Point mutations in a minibinder against a Streptosporangiales globin

The target was a globin domain-containing protein from Streptosporangiales.

Target sequence: MNPQLLKENFALVAGNGDDVAAYFYADLFERDPALRPMFPASMAKQHEMLLTALTQIVGLVDNVPDLVPYLQDLGRRHRGYGVTDDHYPVVGASLLATLRHFSGPEWDETLEQDWSAAYGVVADTMAAAGREG

Starting sequence of the 94-residue minibinder: SPAEAALAKARRIIAARLFWMLMFVELHTPGDGEVAAEMERLIKEFREGADAEVFFDRLIEEAKKVSDPEVREEALEDIEENREEMKKAEAAAQ

A model of the two together, with the target as the first chain:
């Protein structure tokens, strides 16, 4: 995967602000409605936290020594919410759909492959840390 | 019993929402690590069946220690909302 390509694409997507997070969660809850009650009625804080986490992850994508501890901590925290290994593929699908939506004509097979590879590493790292406790 | 199952489900949902609130606190006030750790311990105990009113009283007292006043207010509002949700669940189970 190409870190610079991911950073440039995310900068484009993130220019849409809160709408990115709103789209992601709407898509996620359509895919898995059983998740909705696990989240608060007001999603404003969730939107902020998602955008912060994505910004951190993308900012660290070319700095593995700093990225891995960040992801491990994030995975441990998500265990408290009842997130299981089965949720990570659904989250990934929603994230890719969101990136594609806000990228518009910039979206191509290279971006899809690079984002899919990056998400695979993120999800595996977080899931492993969540299982450890 | 169906009532016990309904209350256990309500505890899981409420605990999940409070863990999201805790993540918000940790993100915005990273210097409050000891406060965040105590809040986490309390939420885990509640999820495992600790007395709900005792839990909410302790969680509120701990959340008052959050150093950033805006983050503190947001946390306290979330806690009170979830306290009311637990009361509703208890009433419905009677």
């Amino acid at each position: 995967m190409n870190p610079q390509l991911l950073k440039e694409n995310f900068a484009l997507v993130a220019g849409n602000g809160d709408d990115v997070a709103a789209y992601f969660y709407a898509d996620l809850f359509e895919r898995d409605p059983a998740l909705r009650p696990m989240f608060p009625a007001s999603m404003a804080k969730q939107h902020e936290m998602l955008l912060t986490a994505l910004t951190q992850i993308v900012g660290l994508v070319d700095n593995v020594p700093d990225l891995v501890p960040y992801l491990q901590d994030l995975g441990r925290r998500h265990r408290g919410y009842g997130v299981t290994d089965d949720h990570y593929p659904v989250v990934g699908a929603s994230l890719l759909a969101t990136l594609r939506h806000f990228s518009g004509p910039e979206w191509d097979e290279t971006l899809e492959q690079d984002w899919s590879a990056a998400y695979g590493v993120v999800a595996d790292t977080m899931a492993a840390a969540g299982r450890e406790g | 019993s169906p009532a016990e199952a309904a209350l256990a489900k309500a505890r899981r949902i409420i605990a999940a929402r409070l863990f999201w609130m805790l993540m918000f606190v940790e993100l915005h006030t990273p210097g409050d690590g000891e406060v965040a750790a105590e809040m986490e311990r309390l939420i885990k105990e509640f999820r495992e069946g600790a007395d709900a009113e005792v839990f909410f009283d302790r969680l509120i007292e701990e959340a008052k220690k959050v150093s950033d006043p805006e983050v503190r207010e947001e946390a306290l509002e979330d806690i009170e909302e979830n306290r009311e949700e637990m009361k509703k669940a208890e009433a419905a189970a009677q």

All structures and outcomes here were predicted by computer, and none was measured in an assay.

The first mutant was M23→L + D78→E, and as a result of this pair, predicted affinity fell. In the starting design, M23 on binder helix 1 lay against target M49, H78 and Y81, while D78 on helix 4 formed a salt bridge with target K45. The mutant could not be placed reliably on the target. Branched leucine may have fitted less well than flexible methionine, but neither mutation was tested alone.

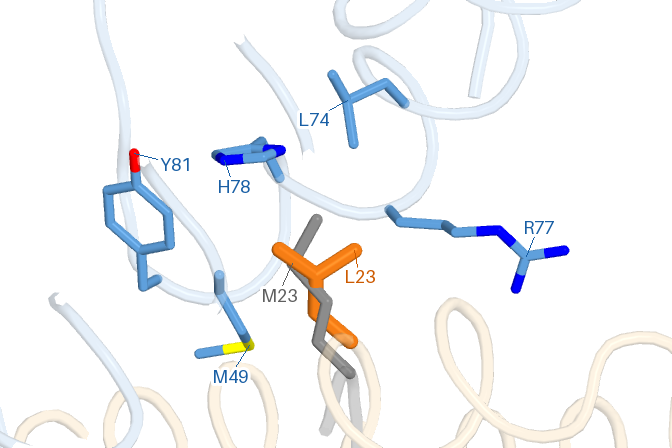
M23→L, with the old side chain in gray, the new one in orange, and target M49, L74, R77, H78 and Y81 in blue. Throughout, dashed lines are the polar contacts of just the one model drawn; the text follows the consensus of the predictions, so the two can differ.

For binding to the target, F24→Y was predicted to be beneficial. The phenylalanine on helix 1 had rested against target K45; tyrosine kept that contact and also reached target M49. Keeping the ring while adding a hydroxyl probably suited a surface that mixes charged and nonpolar groups. The mutation was carried forward.

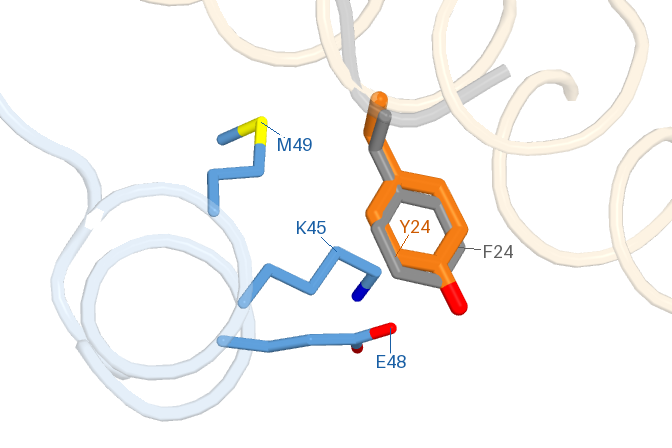
F24→Y beside target K45, E48 and M49.

Binding was next modelled for E74→Y, which helped. The glutamate on helix 4 had both packed against target K45 and formed a salt bridge with it, and tyrosine retained only the packing. An aromatic face along the hydrocarbon stem of lysine may have been worth more than a charge pair competing with water. Y74 joined Y24 in the best design so far.

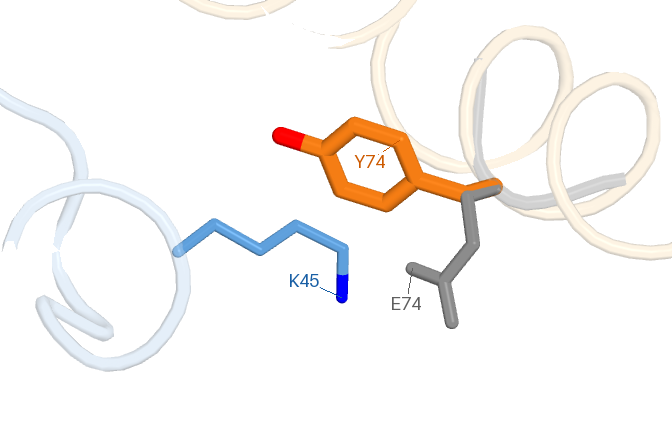
E74→Y beside target K45.

With R17→D, predicted affinity worsened sharply. R17 on helix 1 had donated hydrogen bonds to the backbone of target P37 and F39, and the mutant had no dependable binding arrangement. Aspartate is much shorter and cannot donate such bonds, so its negative charge was probably a poor partner for backbone carbonyls.

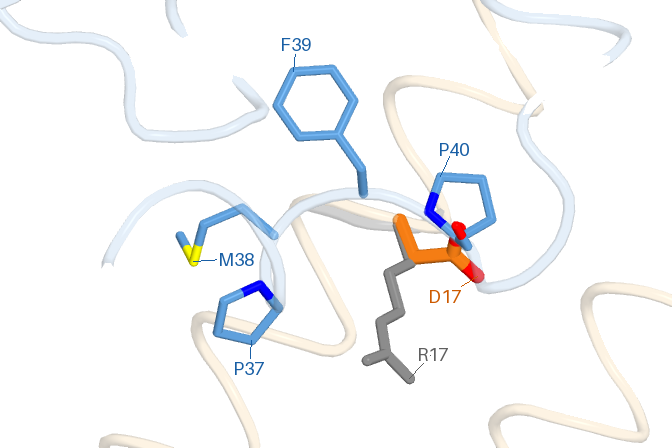
R17→D, laid onto the earlier design's pose, near target P37, M38, F39 and P40.

The prediction for E26→I was greatly impaired binding. E26 on helix 1 had formed a salt bridge with target R77. Isoleucine still touched that arginine but could not pair with its charge, and binder W20 lost contact with target M49. Nonpolar contact alone appeared insufficient here, and E26 stayed.

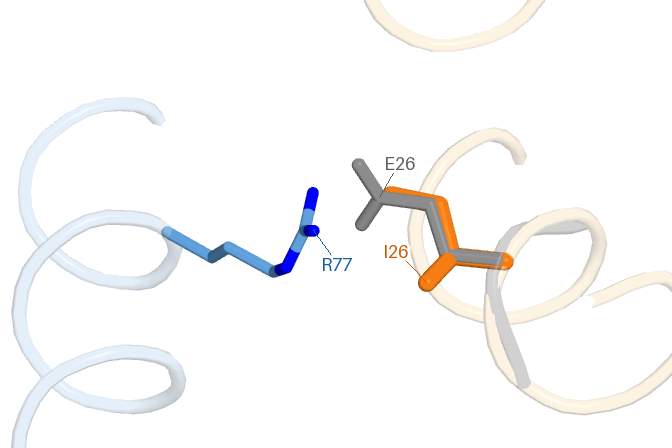
E26→I beside target R77.

The R47→D mutant was set against the best design so far, and its computed binding was about the same. R47 on helix 2 had hydrogen-bonded to the backbone of target G80, whereas aspartate made no lasting contact. That bond therefore seemed dispensable, but the mutation offered no advantage and was not kept.

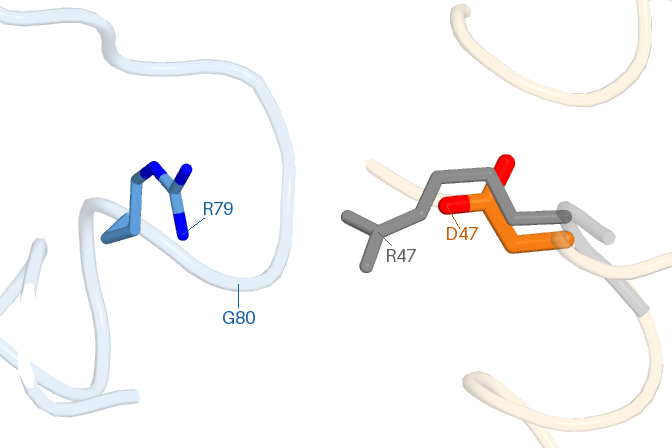
R47→D near target R79 and G80.

As a result of E26→K, predicted affinity dropped steeply. The salt bridge to target R77 was no longer possible, and no trustworthy complex emerged. Lysine would put a positive charge next to the arginine, making repulsion a likely cause.

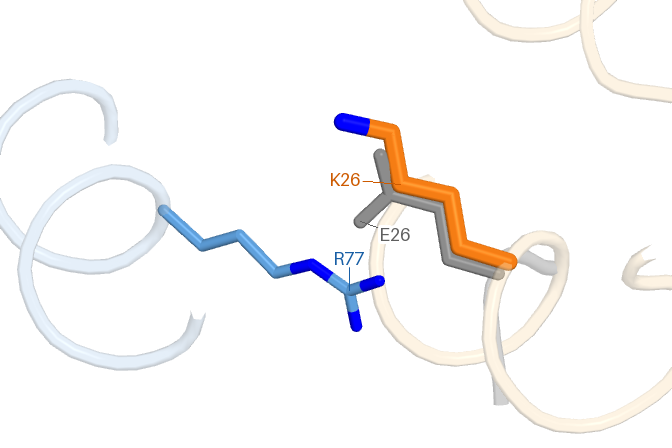
E26→K beside target R77.

For predicted binding, W20→Y was strongly detrimental. The tryptophan on helix 1 had touched target F39, P40, Q46, M49 and Y81. Tyrosine held only F39, and binder E26 also lost its packing against target R77. The smaller ring apparently could not span this broad, largely nonpolar patch.

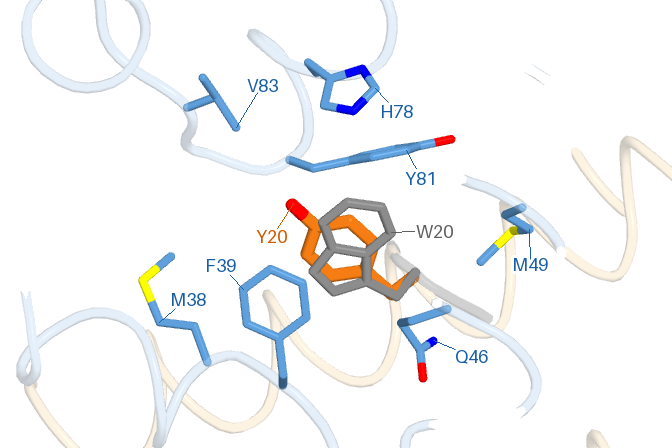
W20→Y among target M38, F39, Q46, M49, H78, Y81 and V83.

Binding was computed for K44→F + D78→Q, which improved it. On helix 2, K44 had only grazed target G133, while phenylalanine settled against target R79 and G80. On helix 4, D78 by now had no stable contact, and glutamine just brushed target P40. Binder R17 also gained packing against that proline. Either mutation could have contributed, and both were carried forward.

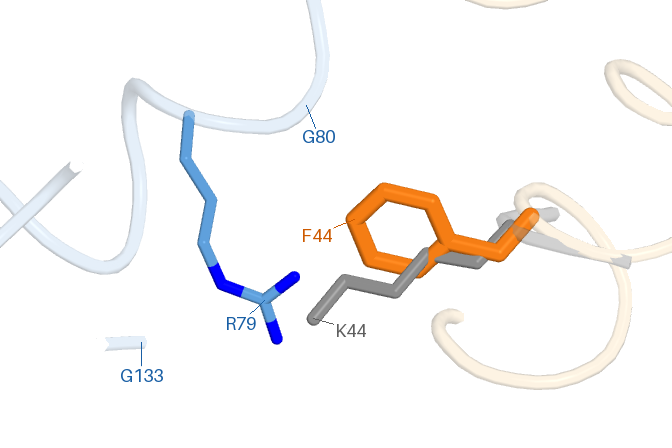
K44→F with target R79, G80 and G133.

With E40→D, predicted affinity was maintained. E40 on helix 2 had formed a salt bridge with target R79, which the shorter aspartate did not sustain. Packing of binder R17 against target P40 and of binder E26 against target R77 also lapsed. These contacts seemed to matter little, but with nothing gained, E40 remained.

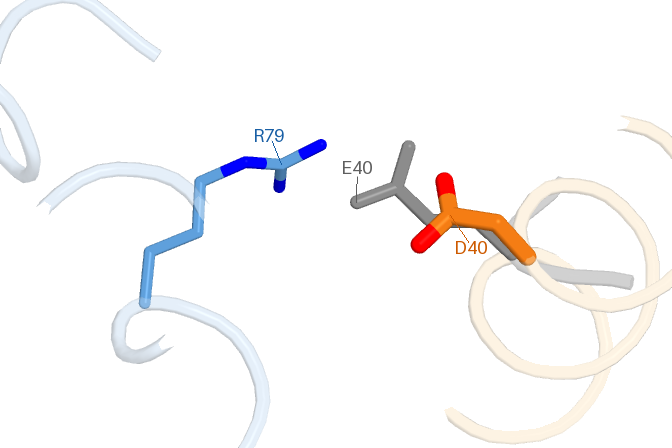
E40→D beside target R79.

The prediction for E26→Q was essentially unaltered binding. Glutamine still lay against target R77 and replaced the salt bridge with a hydrogen bond, although binder R17 lost contact with target P40. Read alongside isoleucine and lysine, this suggested that position 26 needed a hydrogen-bond acceptor more than a full negative charge. Glutamate was retained.

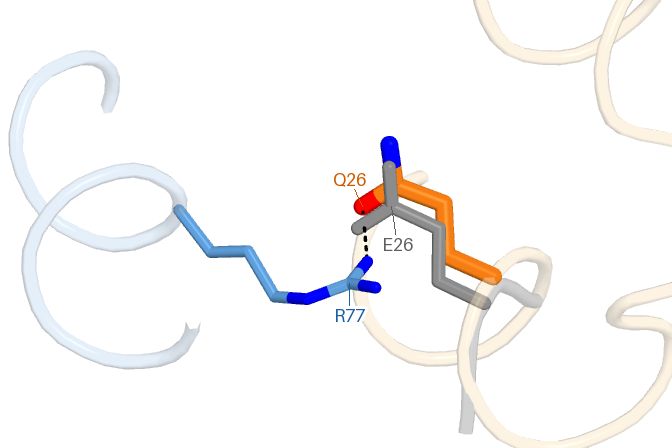
E26→Q beside target R77.

The Y24→L mutant was compared with the best design so far, and its predicted binding was inferior. Leucine touched target K45 and M49 just as tyrosine had, so the local contacts did not explain the result. Binder R17, however, lost its hydrogen bond to target F39 and its contact with P40, hinting that the ring helped to seat helix 1.

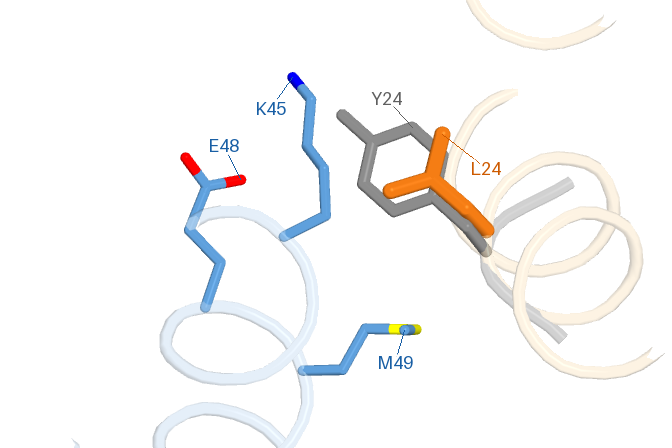
Y24→L beside target K45, E48 and M49.

As a result of Q78→H, much predicted affinity was lost. Both side chains made only glancing contact with target P40, but binder R17 again gave up its hydrogen bond to target F39 and its packing against P40. The rigid histidine ring may have disturbed the fit around this target loop.

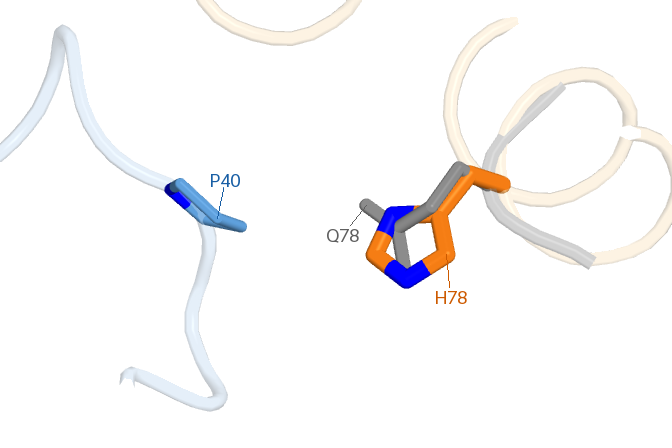
Q78→H near target P40.

For modelled binding, R17→P + Y74→N was highly detrimental. Proline touched target M38 and P40 but made none of arginine's hydrogen bonds, while asparagine stayed against target K45. Contacts shifted along helix 1: binder W20 and Y24 gained interactions, whereas A16, M23 and E26 lost packing against target Y81, H78 and R77, respectively. Proline may have distorted the helix, though its effect could not be separated from the loss of the tyrosine ring.

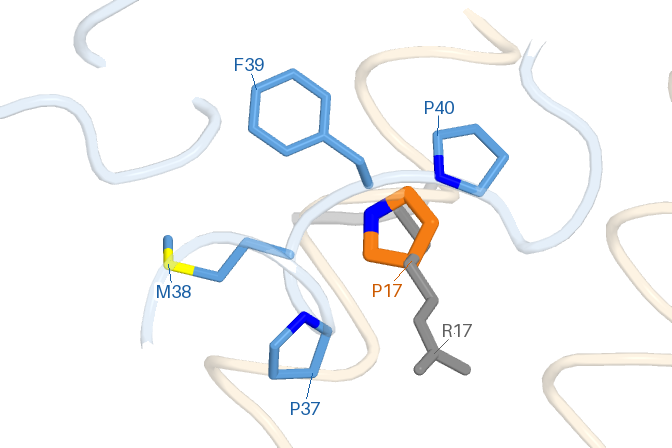
R17→P near target P37, M38, F39 and P40.

Binding was modelled for R17→Q, which hurt it. Glutamine preserved the hydrogen bonds to the backbone of target P37 and F39 and still lay against F39, but no longer reached P40. The setback was smaller than with aspartate, consistent with hydrogen bonding supplying part of arginine's value and length or charge the rest.

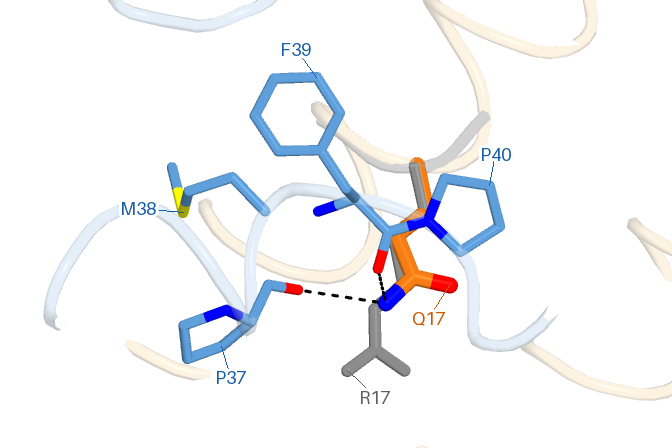
R17→Q near target P37, M38, F39 and P40.

With R17→W + W20→Y, expected affinity worsened greatly, and the binder sat differently on the target. Both positions left target F39 and P40. Binder W17 now met target Y70, D73, L74 and R77, while binder Y20 met target M49, L74, R77, H78 and Y81, with a backbone hydrogen bond to Y81. These new contacts apparently could not replace the original grip on the loop.

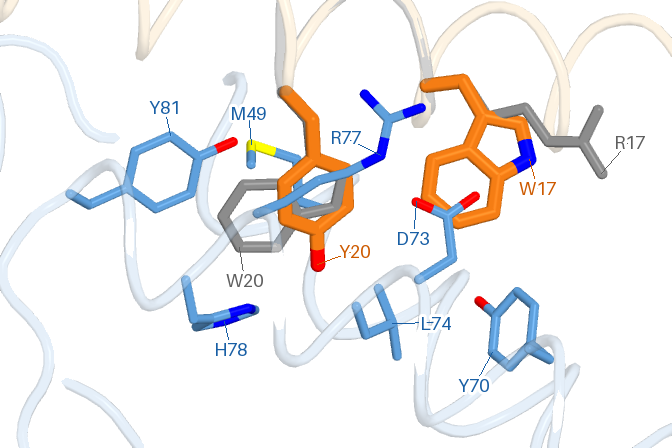
R17→W + W20→Y, with the old binder laid onto the new pose, among target M49, Y70, D73, L74, R77, H78 and Y81.

The prediction for R17→A was severely impaired binding, and no convincing placement was found. Alanine's methyl group cannot make arginine's hydrogen bonds to target P37 and F39. Because alanine suits helices well, the loss pointed to missing side-chain interactions more than to a damaged helix.

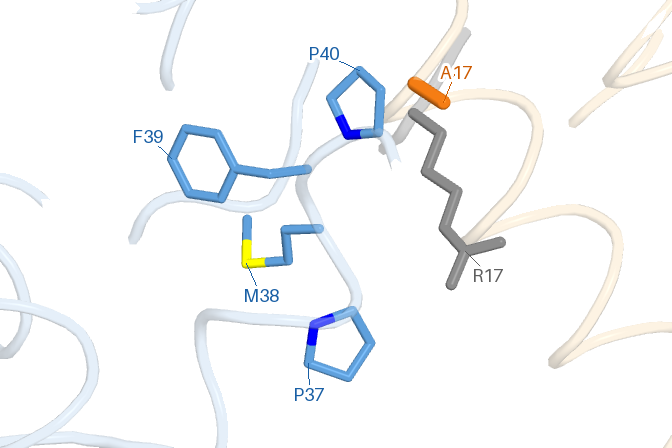
R17→A near target P37, M38, F39 and P40.

The F44→E mutant was set against the best design so far, and its predicted binding was indistinguishable. Phenylalanine had rested on target R79 and G80, whereas glutamate scarcely reached R79. The ring thus seemed optional, and the earlier gain from K44→F + D78→Q may have come from removing a positive charge near target R79 or from the change at binder position 78. F44 was kept.

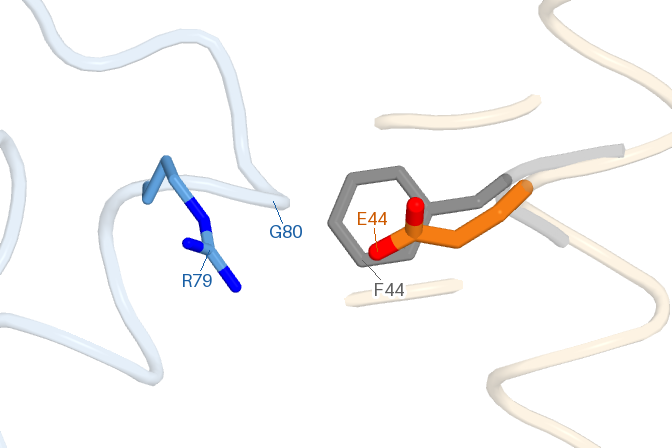
F44→E beside target R79 and G80.

As a result of E26→I + E40→R, predicted affinity fell heavily. Salt bridges to target R77 and R79 both disappeared: isoleucine merely leaned on R77, and the new arginine found no steady partner. E26→I had been very damaging alone and E40→D had shed the R79 bridge harmlessly, so position 26 was the likelier cause, although the charge reversal may have added to it.

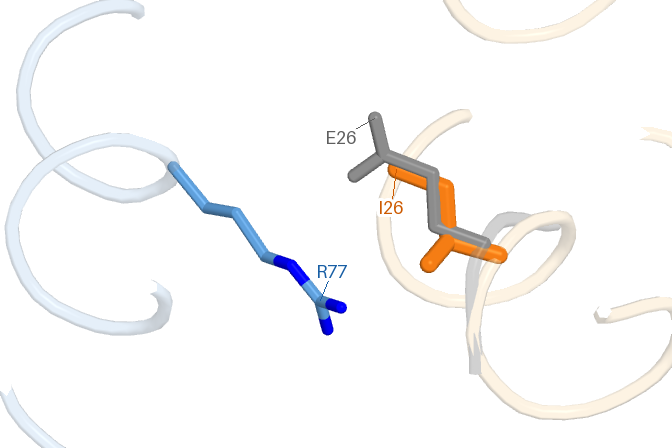
E26→I beside target R77.

The best design overall carried F24→Y + K44→F + E74→Y + D78→Q. It was predicted to bind far better than the starting design, with a confidently modelled interface.

Final sequence: SPAEAALAKARRIIAARLFWMLMYVELHTPGDGEVAAEMERLIFEFREGADAEVFFDRLIEEAKKVSDPEVREYALEQIEENREEMKKAEAAAQ

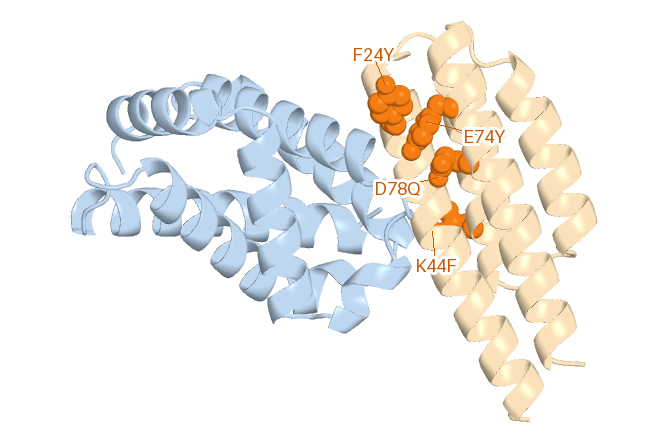
The whole final complex, with the target in pale blue, the binder in pale orange and side chains that differ from the start as orange spheres.

The predictions favored an interface carried by binder helix 1. Position 17 did best with arginine, a long donor of hydrogen bonds to the backbone of target P37 and F39, and position 20 with tryptophan, broad enough to cover target F39, P40 and Y81. Position 26 called for glutamate or glutamine to accept a hydrogen bond from target R77. Tyrosine was preferred at position 24, against target K45 and M49, and at position 74 on helix 4, also against K45. Binder M23, lying on target M49, R77 and H78, seemed worth keeping, though it was never mutated alone. Glutamine was much preferred to histidine at binder position 78, while positions 40, 44 and 47 on helix 2 each tolerated losing their contacts.

The predictions argued against a short or acidic side chain at position 17, a smaller ring at 20, leucine at 24, and a nonpolar or positive side chain at 26. Proline and tryptophan at 17 also fared poorly, though each was seen only in a double mutant.